# Reading a nanobody interface on PLK4

The target is the serine/threonine-protein kinase PLK4 from Drosophila melanogaster, shown here as the stretch that was modelled.

Target sequence: GPMGQNIPIKRINVPEIGIATELSHGVVQVQFYDGSVVSVIPSMQGGGITYTQPNGTSTHFGKGDDLPFPVRDRVGQIPNIQLKLKTAPLLGS

Starting nanobody, numbered sequentially along the chain: EVQLQESGGGLVQAGGSLRLSCAASGRTDIITSVGWFRQAPGKEREFVAEILLFVDSSYYADSVKGRFTISRDNAKNTVYLQMNSLKPEDTAVYYCAAKVLGSNDYGYWGQGTQVTVSS

Modelled complex:
């Protein structure tokens, strides 16, 4: 695909949490049960995370930023979700 | 497999500052967050601050927000709690604790360091 395009390469269901997707340029997206989304941005793309509320409102949090509790709770689960993605099969294989 | 050791406690006058350190050893590569807790005599242990190591993002109890800062060094084996504008009610034993991959609970705890703030 074109340079710069992010396409899903892995997707897993995480029980009681939601759907985690790894994109080809390293972004990890987790859509939570309530419809909110956390996107983890690789450091080569600026780092940090983007939190999207169910209503579509997005906020970016850089390294070192304070996280409001709902965002902090969700971000705290990300390392365990990334561990699960490590062993997931590639899509389209 | 993770060991934590606090240091930096002591006696300080109200309005003063202290910096606590939490040194981690063992399987430090699996630590996902570090928190500080405190317990005053006759009271339950309370949350003070937490840093999520993945994003270096911090969260504070309301009672310390604006006065305390949690941080870590670039080597990522030591977490600090900078305590400014200390009050007598900050007097407590301070504990650091860690969460590791695979758990959402603080499973590893240090021995504690005493902070005493005199009026």
């Amino acid at each position: 695909g074109p340079m710069g395009q992010n396409i899903p390469i892995k997707r897993i269901n995480v029980p009681e949490i939601g759907i985690a997707t790894e994109l080809s340029h390293g972004v990890v997206q987790v859509q939570f049960y309530d419809g909110s989304v956390v996107s983890v941005i690789p450091s080569m793309q600026g780092g940090g995370i983007t939190y999207t509320q169910p209503n579509g409102t997005s906020t970016h949090f850089g390294k070192g930023d304070d996280l409001p509790f709902p965002v902090r709770d969700r971000v705290g689960q990300i390392p365990n979700i990334q561990l699960k993605l490590k062993t997931a099969p590639l899509l389209g294989s | 497999e993770v060991q934590l050791q606090e240091s930096g406690g002591g006696l300080v006058q109200a309005g003063g500052s202290l910096r606590l350190s939490c040194a981690a050893s063992g399987r430090t590569d699996i630590i996902t967050s570090v928190g500080w807790f405190r317990q005053a005599p006759g009271k339950e242990r309370e949350f003070v601050a937490e840093i999520l190591l993945f994003v270096d993002s911090s969260y504070y109890a309301d009672s310390v927000k604006g006065r305390f800062t949690i941080s870590r060094d670039n080597a990522k084996n030591t977490v600090y709690l900078q305590m400014n504008s200390l009050k007598p009610e900050d007097t407590a034993v301070y504990y650091c604790a860690a969460k590791v991959l695979g758990s959402n609970d603080y499973g590893y705890w240090g021995q504690g360091t005493q902070v005493t703030v005199s009026s």

Every structure here is a computer prediction, and every verdict on binding is worked out from those predictions, not from an experiment.

## CDR2 at the lysine loop, CDR3 at the proline

Q: Trial 1 makes the replacement D56F in CDR2 of the nanobody, trading a small acid for a large aromatic ring. How does the design fare?

A: D56F is predicted to weaken binding by a large margin, so the starting design stays the incumbent. There, D56 forms a salt bridge with the target's K63. With F56 the model no longer places the nanobody reliably, so no new contacts can be read. A likely reason is that phenylalanine carries no charge to pair with the lysine.

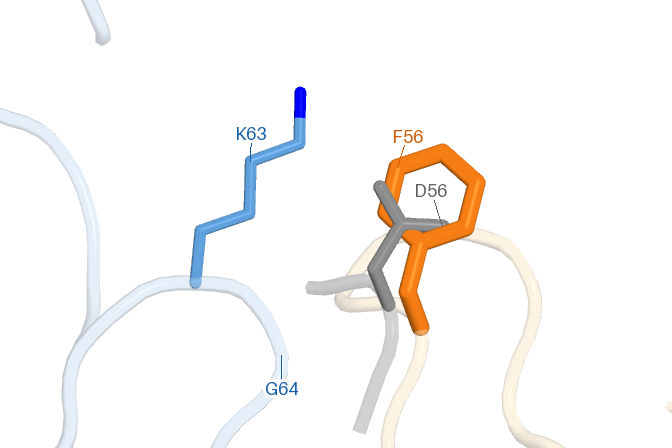
Close-up of D56F, with the old side chain in gray, the new one in orange and the target's K63 and G64 in blue. Only one of the repeated predictions is pictured each time, with dashes for its possible hydrogen bonds; the text follows the consensus of the predictions, so the two can differ.

Q: Trial 2 moves to CDR3 with L101S, a greasy side chain exchanged for a small polar one. What happens?

A: The modelled interaction gets much weaker, and the incumbent is unchanged. L101 normally rests against the target's P79. Once serine takes its place, the predicted placement is too uncertain to interpret. Serine probably offers too little nonpolar surface to replace leucine's contact with the proline.

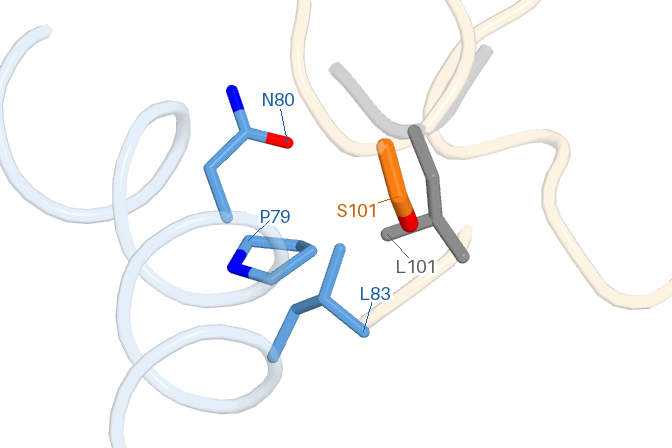
Close-up of L101S, with the target's P79, N80 and L83.

Q: Trial 3 returns to CDR2 with S57F, putting a bulky ring where a small hydroxyl side chain was. Does the ring help?

A: No: the variant ranks lower than the incumbent, which is kept. S57 uses its side chain to hydrogen-bond the backbone of the target's D65, and it also touches L67. F57 keeps the L67 contact and spreads over F61, G62 and K63. Elsewhere, the nanobody's K65 gains a salt bridge with the target's D66, while V55 loses its backbone hydrogen bond with G64. More contact does not mean a better prediction here, perhaps because the ring is too large for this spot.

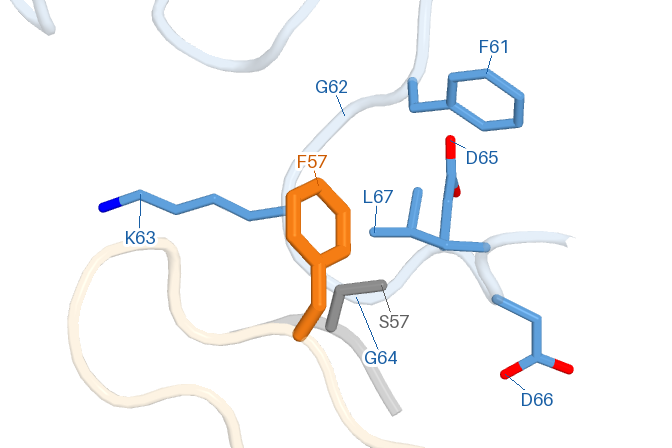
Close-up of S57F, with the target's F61, G62, K63, G64, D65, D66 and L67.

Q: Trial 4 tests position 56 again, this time with D56G, which removes the side chain altogether. Is that any easier to accept?

A: D56G also brings a predicted loss, a plain one, and the incumbent stands. The salt bridge to the target's K63 disappears, and G56 has only a marginal contact with G64. Since glycine adds no bulk, the result suggests that the missing acid matters in its own right.

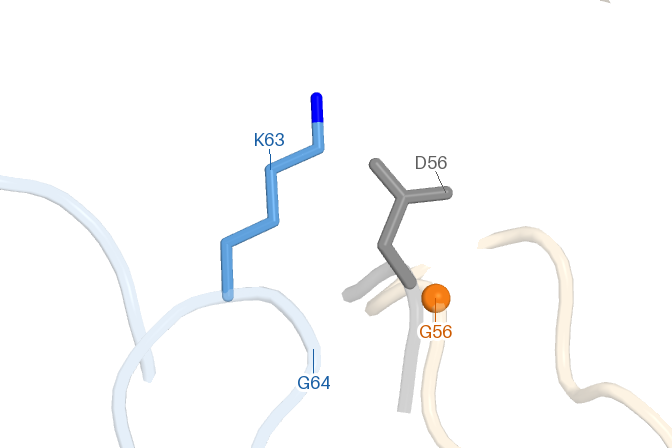
Close-up of D56G, with the target's K63 and G64.

Q: Trial 5 offers CDR3 a close relative of leucine, L101I. Are the two interchangeable?

A: Not according to the prediction, which has L101I weakening the interaction, so leucine stays in the incumbent. I101 still touches the target's P79 and adds N80 and L83. Both side chains are nonpolar and similar in size, and the listed contacts, if anything, grow. They do not explain the drop.

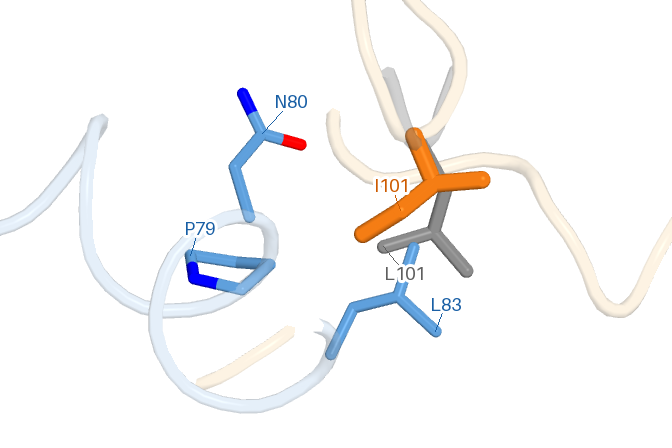
Close-up of L101I, with the target's P79, N80 and L83.

## Along the CDR2 strand

Q: Trial 6 makes V55I in CDR2, lengthening a nonpolar side chain by one carbon. What does the small extension do?

A: V55I is predicted to strengthen binding, and the design carrying it becomes the incumbent. V55 touched the target's V75 and shared a backbone hydrogen bond with G64. I55 keeps that hydrogen bond and now meets G48, I49 and G62. Its neighbor F54 picks up contacts with I49 and V75. The gain may come from the extra nonpolar surface that isoleucine brings to this partly greasy area.

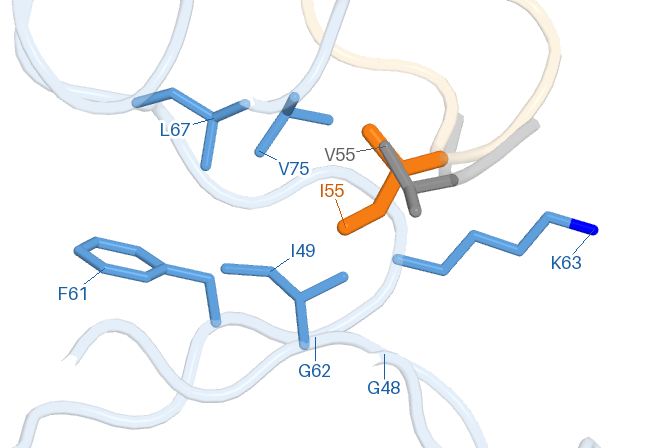
Close-up of V55I, with the target's G48, I49, F61, G62, K63, L67 and V75.

Q: Trial 7 keeps I55 and makes Y59N, replacing an aromatic side chain at the far end of CDR2 with a smaller polar one. Is the ring needed?

A: Apparently not at this stage: the predicted strength hardly moves, and the incumbent keeps its tyrosine. Y59 lies against the target's R72, and N59 does too. Because the replacement preserves that contact, the ring itself seems to add little that the prediction rewards.

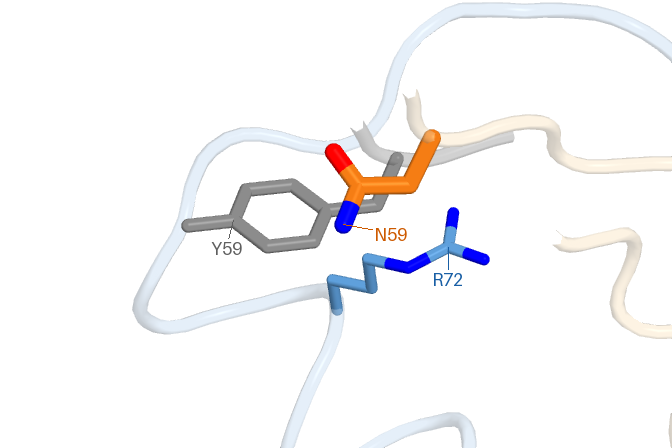
Close-up of Y59N, with the target's R72.

## Leucine 101 and position 57 on the new background

Q: Trial 8 repeats L101S in CDR3, now in the nanobody that carries I55. Does the improved CDR2 cushion the change?

A: It does not. L101S again ranks far lower, and the incumbent holds. The contact between L101 and the target's P79 is once more replaced by a placement too doubtful to read. The same explanation remains plausible: a small polar side chain is a poor substitute for a nonpolar one beside proline.

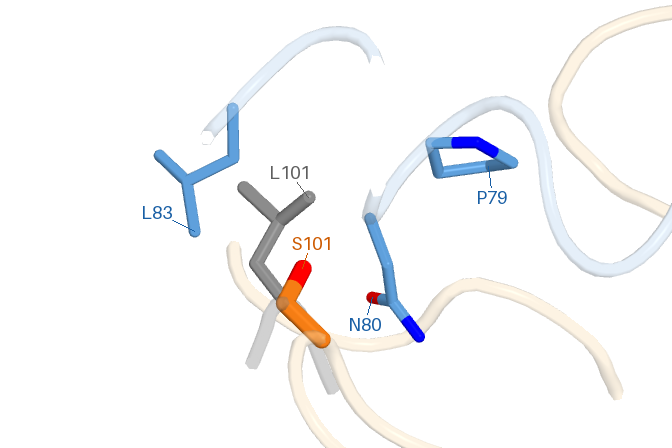
Close-up of L101S in the I55 background, with the target's P79, N80 and L83.

Q: Trial 9 repeats S57F in CDR2, also alongside I55. Does the ring fit better now?

A: The predicted loss is large this time, and S57 remains in the incumbent. F57 adds F61, G62 and K63 of the target to the L67 contact that serine already had, but the whole nanobody shifts. L52 gains V75 and P79, and F54 gains L83. In exchange, E50 loses its salt bridge with the target's R72, while F54 loses V40 and I49. Bulk at position 57 again looks like the probable trouble.

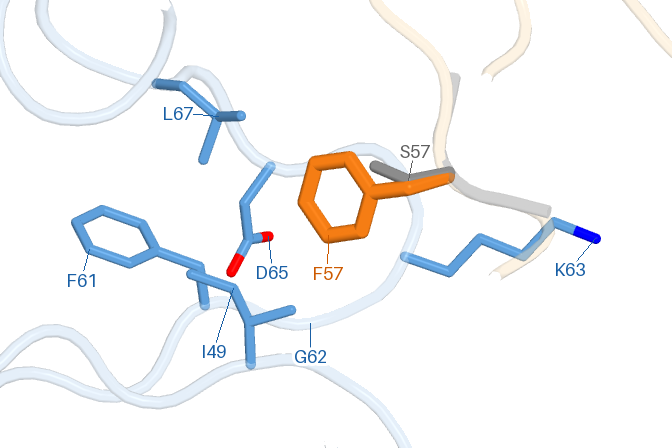
Close-up of S57F in the I55 background, the old binder laid onto the new pose, with the target's I49, F61, G62, K63, D65 and L67.

Q: Trial 10 goes the other way at the same CDR2 position with S57A, which trims the side chain to a single methyl group. How does that compare?

A: S57A ranks higher, and A57 joins I55 in the new incumbent. The contact with the target's L67 survives the change. Around it, L52 gains V75, F54 gains P79, and D56 forms a backbone hydrogen bond with G64. F54 gives up V40, I55 loses its own backbone bond with G64, and the nanobody's R72 no longer sits near the like-charged K63 of the target. A small nonpolar side chain probably suits the leucine, though the surrounding shifts could contribute as well.

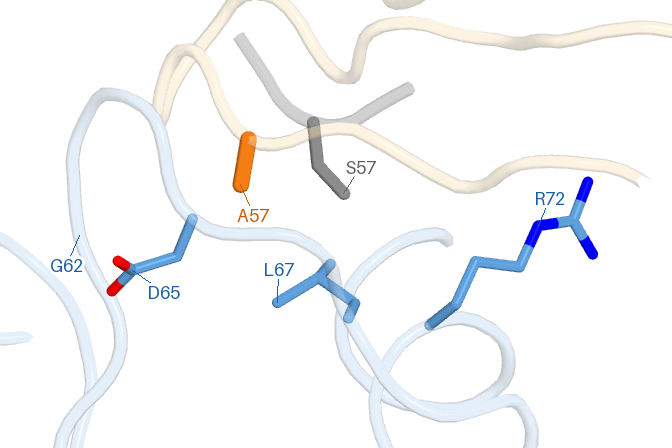
Close-up of S57A, with the target's G62, D65, L67 and R72.

## The CDR3 backbone and the start of CDR2

Q: Trial 11 makes S103G in CDR3, removing a small polar side chain. Is the side chain doing any work?

A: Little that the prediction can see: S103G ranks level with the incumbent, which keeps its serine. Position 103 hydrogen-bonds the target's N80 through its own backbone, before and after the replacement. Glycine still has that backbone, which fits the unchanged result.

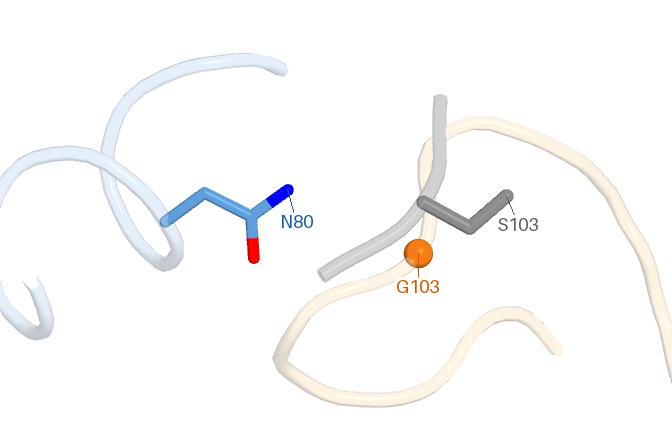
Close-up of S103G, with the target's N80.

Q: Trial 12 turns to the start of CDR2 with L52F, exchanging a branched aliphatic side chain for an aromatic ring. What does the ring do here?

A: It brings a predicted gain, and F52 is carried forward with I55 and A57. L52 touched only V75 of the target, whereas F52 reaches L67, R72, V75 and G76. A broad aromatic face can lie against both nonpolar side chains and the arginine, which may be why it does well.

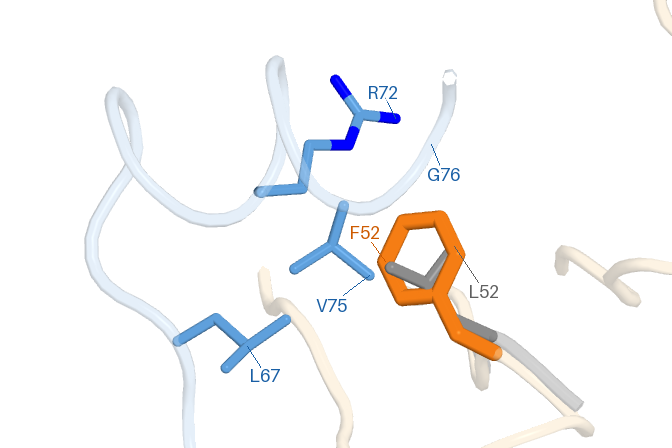
Close-up of L52F, with the target's L67, R72, V75 and G76.

Q: Trial 13 follows with F52E, setting an acid at the same CDR2 position, near the target's positively charged R72. Can charge do the ring's job?

A: The modelled interaction gets far weaker, and F52 stays. The contacts with L67, R72, V75 and G76 can no longer be traced, because the variant is not placed with any certainty. Glutamate cannot offer the nonpolar surface that L67 and V75 met in the ring, which probably outweighs any attraction to the arginine.

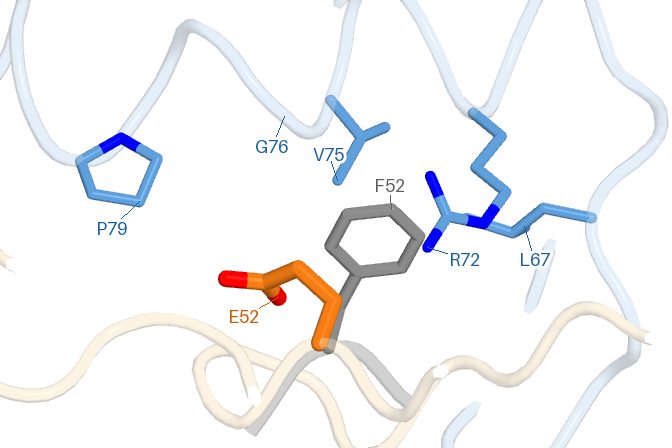
Close-up of F52E, with the target's L67, R72, V75, G76 and P79.

## Back to positions 101 and 57

Q: Trial 14 puts a ring at the CDR3 position tested earlier, with L101F. Does an aromatic side chain improve on leucine?

A: The two come out about even, so the incumbent retains L101. F101 keeps the contact with the target's P79 and adds L83. Both residues are nonpolar, which may be why the swap is tolerated, but the added contact earns no predicted advantage.

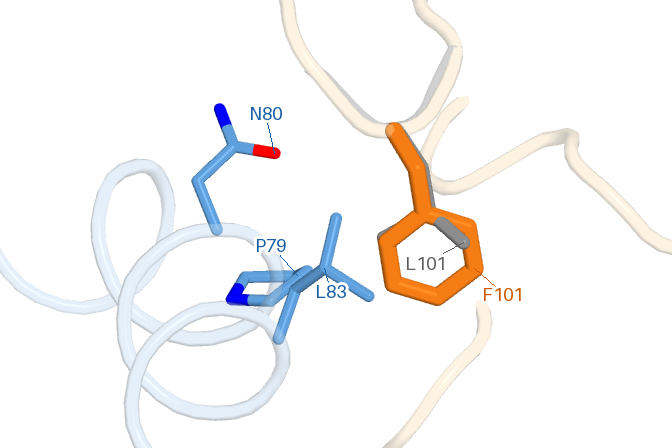
Close-up of L101F, with the target's P79, N80 and L83.

Q: Trial 15 makes A57R in CDR2, placing a long, positively charged side chain near the target's acidic D65 and D66. Does the opposite charge pay off?

A: A57R is predicted to weaken binding severely, and alanine is kept. A57 rests on the target's L67; with arginine, the predicted placement falls apart and no replacement contact can be trusted. Size is a likely culprit, as it was with phenylalanine here, although this trial cannot separate size from charge.

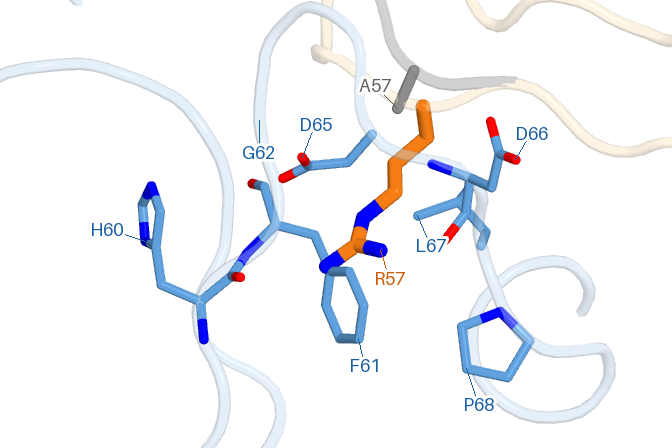
Close-up of A57R, the variant laid onto the earlier design's pose, with the target's H60, F61, G62, D65, D66, L67 and P68.

## The CDR3 tip beside N80

Q: Trial 16 makes G102R in CDR3, giving a residue with no side chain a long, charged one. Does the extra reach count?

A: The ranking is essentially unchanged, and G102 remains. Its backbone hydrogen bond to the target's N80 persists in R102, whose side chain also touches L83. That the backbone bond is kept probably explains the tolerance; the new contact brings no predicted benefit.

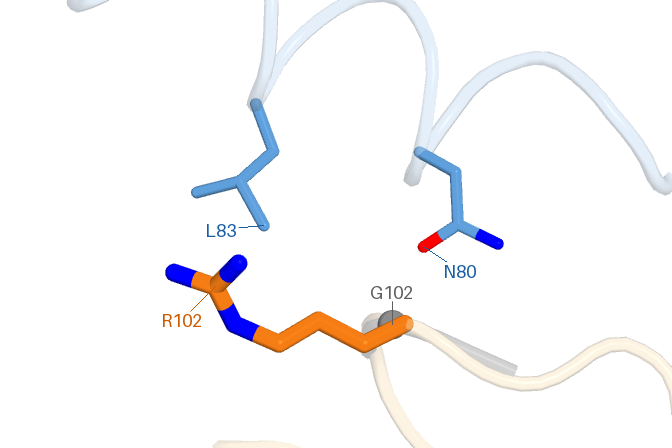
Close-up of G102R, with the target's N80 and L83.

Q: Trial 17 makes V100T in CDR3, swapping a nonpolar side chain for a polar one of similar size. Does polarity matter here?

A: Hardly: V100T is predicted to bind about as well as the incumbent, which keeps valine. Both V100 and T100 make only a glancing contact with the target's N80. A residue this peripheral likely has little influence either way.

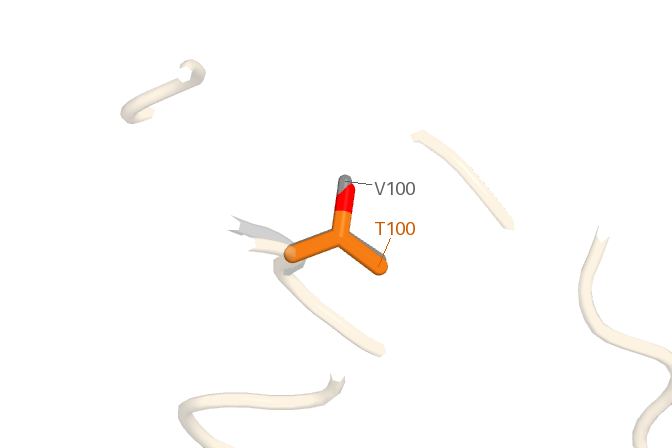
Close-up of V100T, where no target residue is close enough to be drawn.

Q: Trial 18 makes S103R in CDR3, testing a large, charged side chain where glycine was tried before. Is there room for it?

A: Yes, but with no predicted advantage, so S103 stays in the incumbent. The backbone hydrogen bond to the target's N80 is present in both versions. As with glycine, the side chain appears to matter less than the backbone.

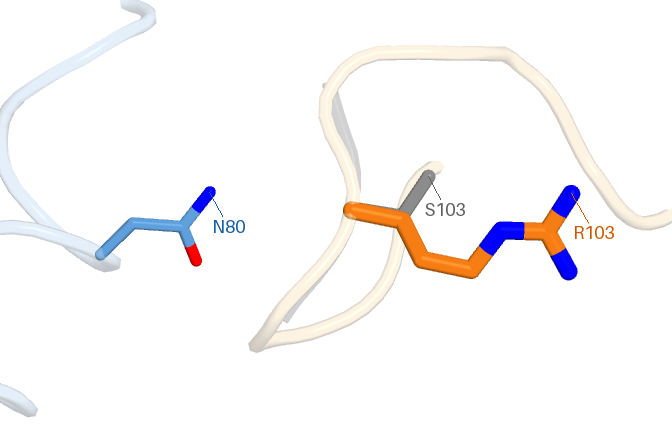
Close-up of S103R, with the target's N80.

## The assembled interface

The overall best is the nanobody carrying L52F + V55I + S57A. It ranks far above the starting design, and its predicted placement is confident.

Final design: EVQLQESGGGLVQAGGSLRLSCAASGRTDIITSVGWFRQAPGKEREFVAEIFLFIDASYYADSVKGRFTISRDNAKNTVYLQMNSLKPEDTAVYYCAAKVLGSNDYGYWGQGTQVTVSS

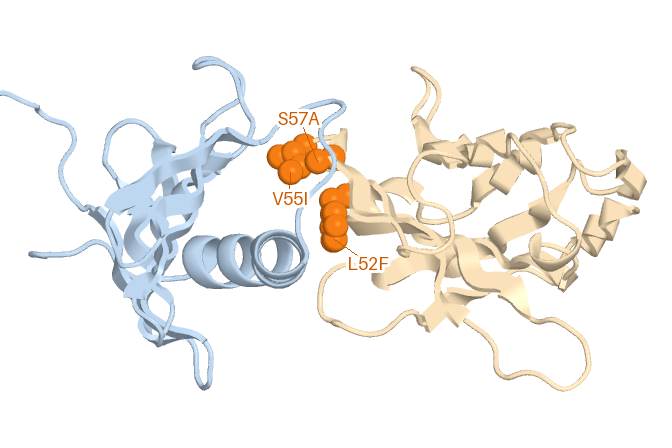
The whole final complex, with the target in pale blue, the binder in pale orange and the side chains that differ from the start as orange spheres.

## What PLK4 asks of a binder here

The predictions favor a CDR2 that lays nonpolar side chains over the target's I49, L67, V75 and P79. Position 52 does best with a broad aromatic ring; leucine ranks lower and glutamate fails badly. Position 55 prefers isoleucine to valine, and in the final model I55 lies against G48, I49 and V75. F54 also covers I49, V75, I78 and P79, but it was never varied, so its importance is only inferred.

Position 57 favors something small. Alanine beats serine, while phenylalanine and arginine both lose, even when phenylalanine gathers extra contacts. Avoid bulk there. At position 56, keep the aspartate: both uncharged replacements did worse on the starting design. In the final model, D56 still touches K63 and makes a backbone hydrogen bond with G64, although the original salt bridge is no longer seen. E50 does form a salt bridge with the target's R72, but no trial tests it.

In CDR3, position 101 needs a nonpolar side chain against P79. Leucine and phenylalanine are about equal on the later background, and serine fails on both backgrounds where it was tried. Isoleucine's loss on the starting design warns that being nonpolar is not sufficient. Positions 102 and 103 hold N80 through their backbones and tolerate quite different side chains, so they are open to change but offer little predicted gain. Position 100 is similarly indifferent to threonine, and position 59 accepted asparagine, though only before A57 and F52 were in place.

The broader lesson is to judge a replacement by its fit as well as its reach. Several variants touch more of the target without ranking any higher, so a longer list of contacts is a weak guide by itself.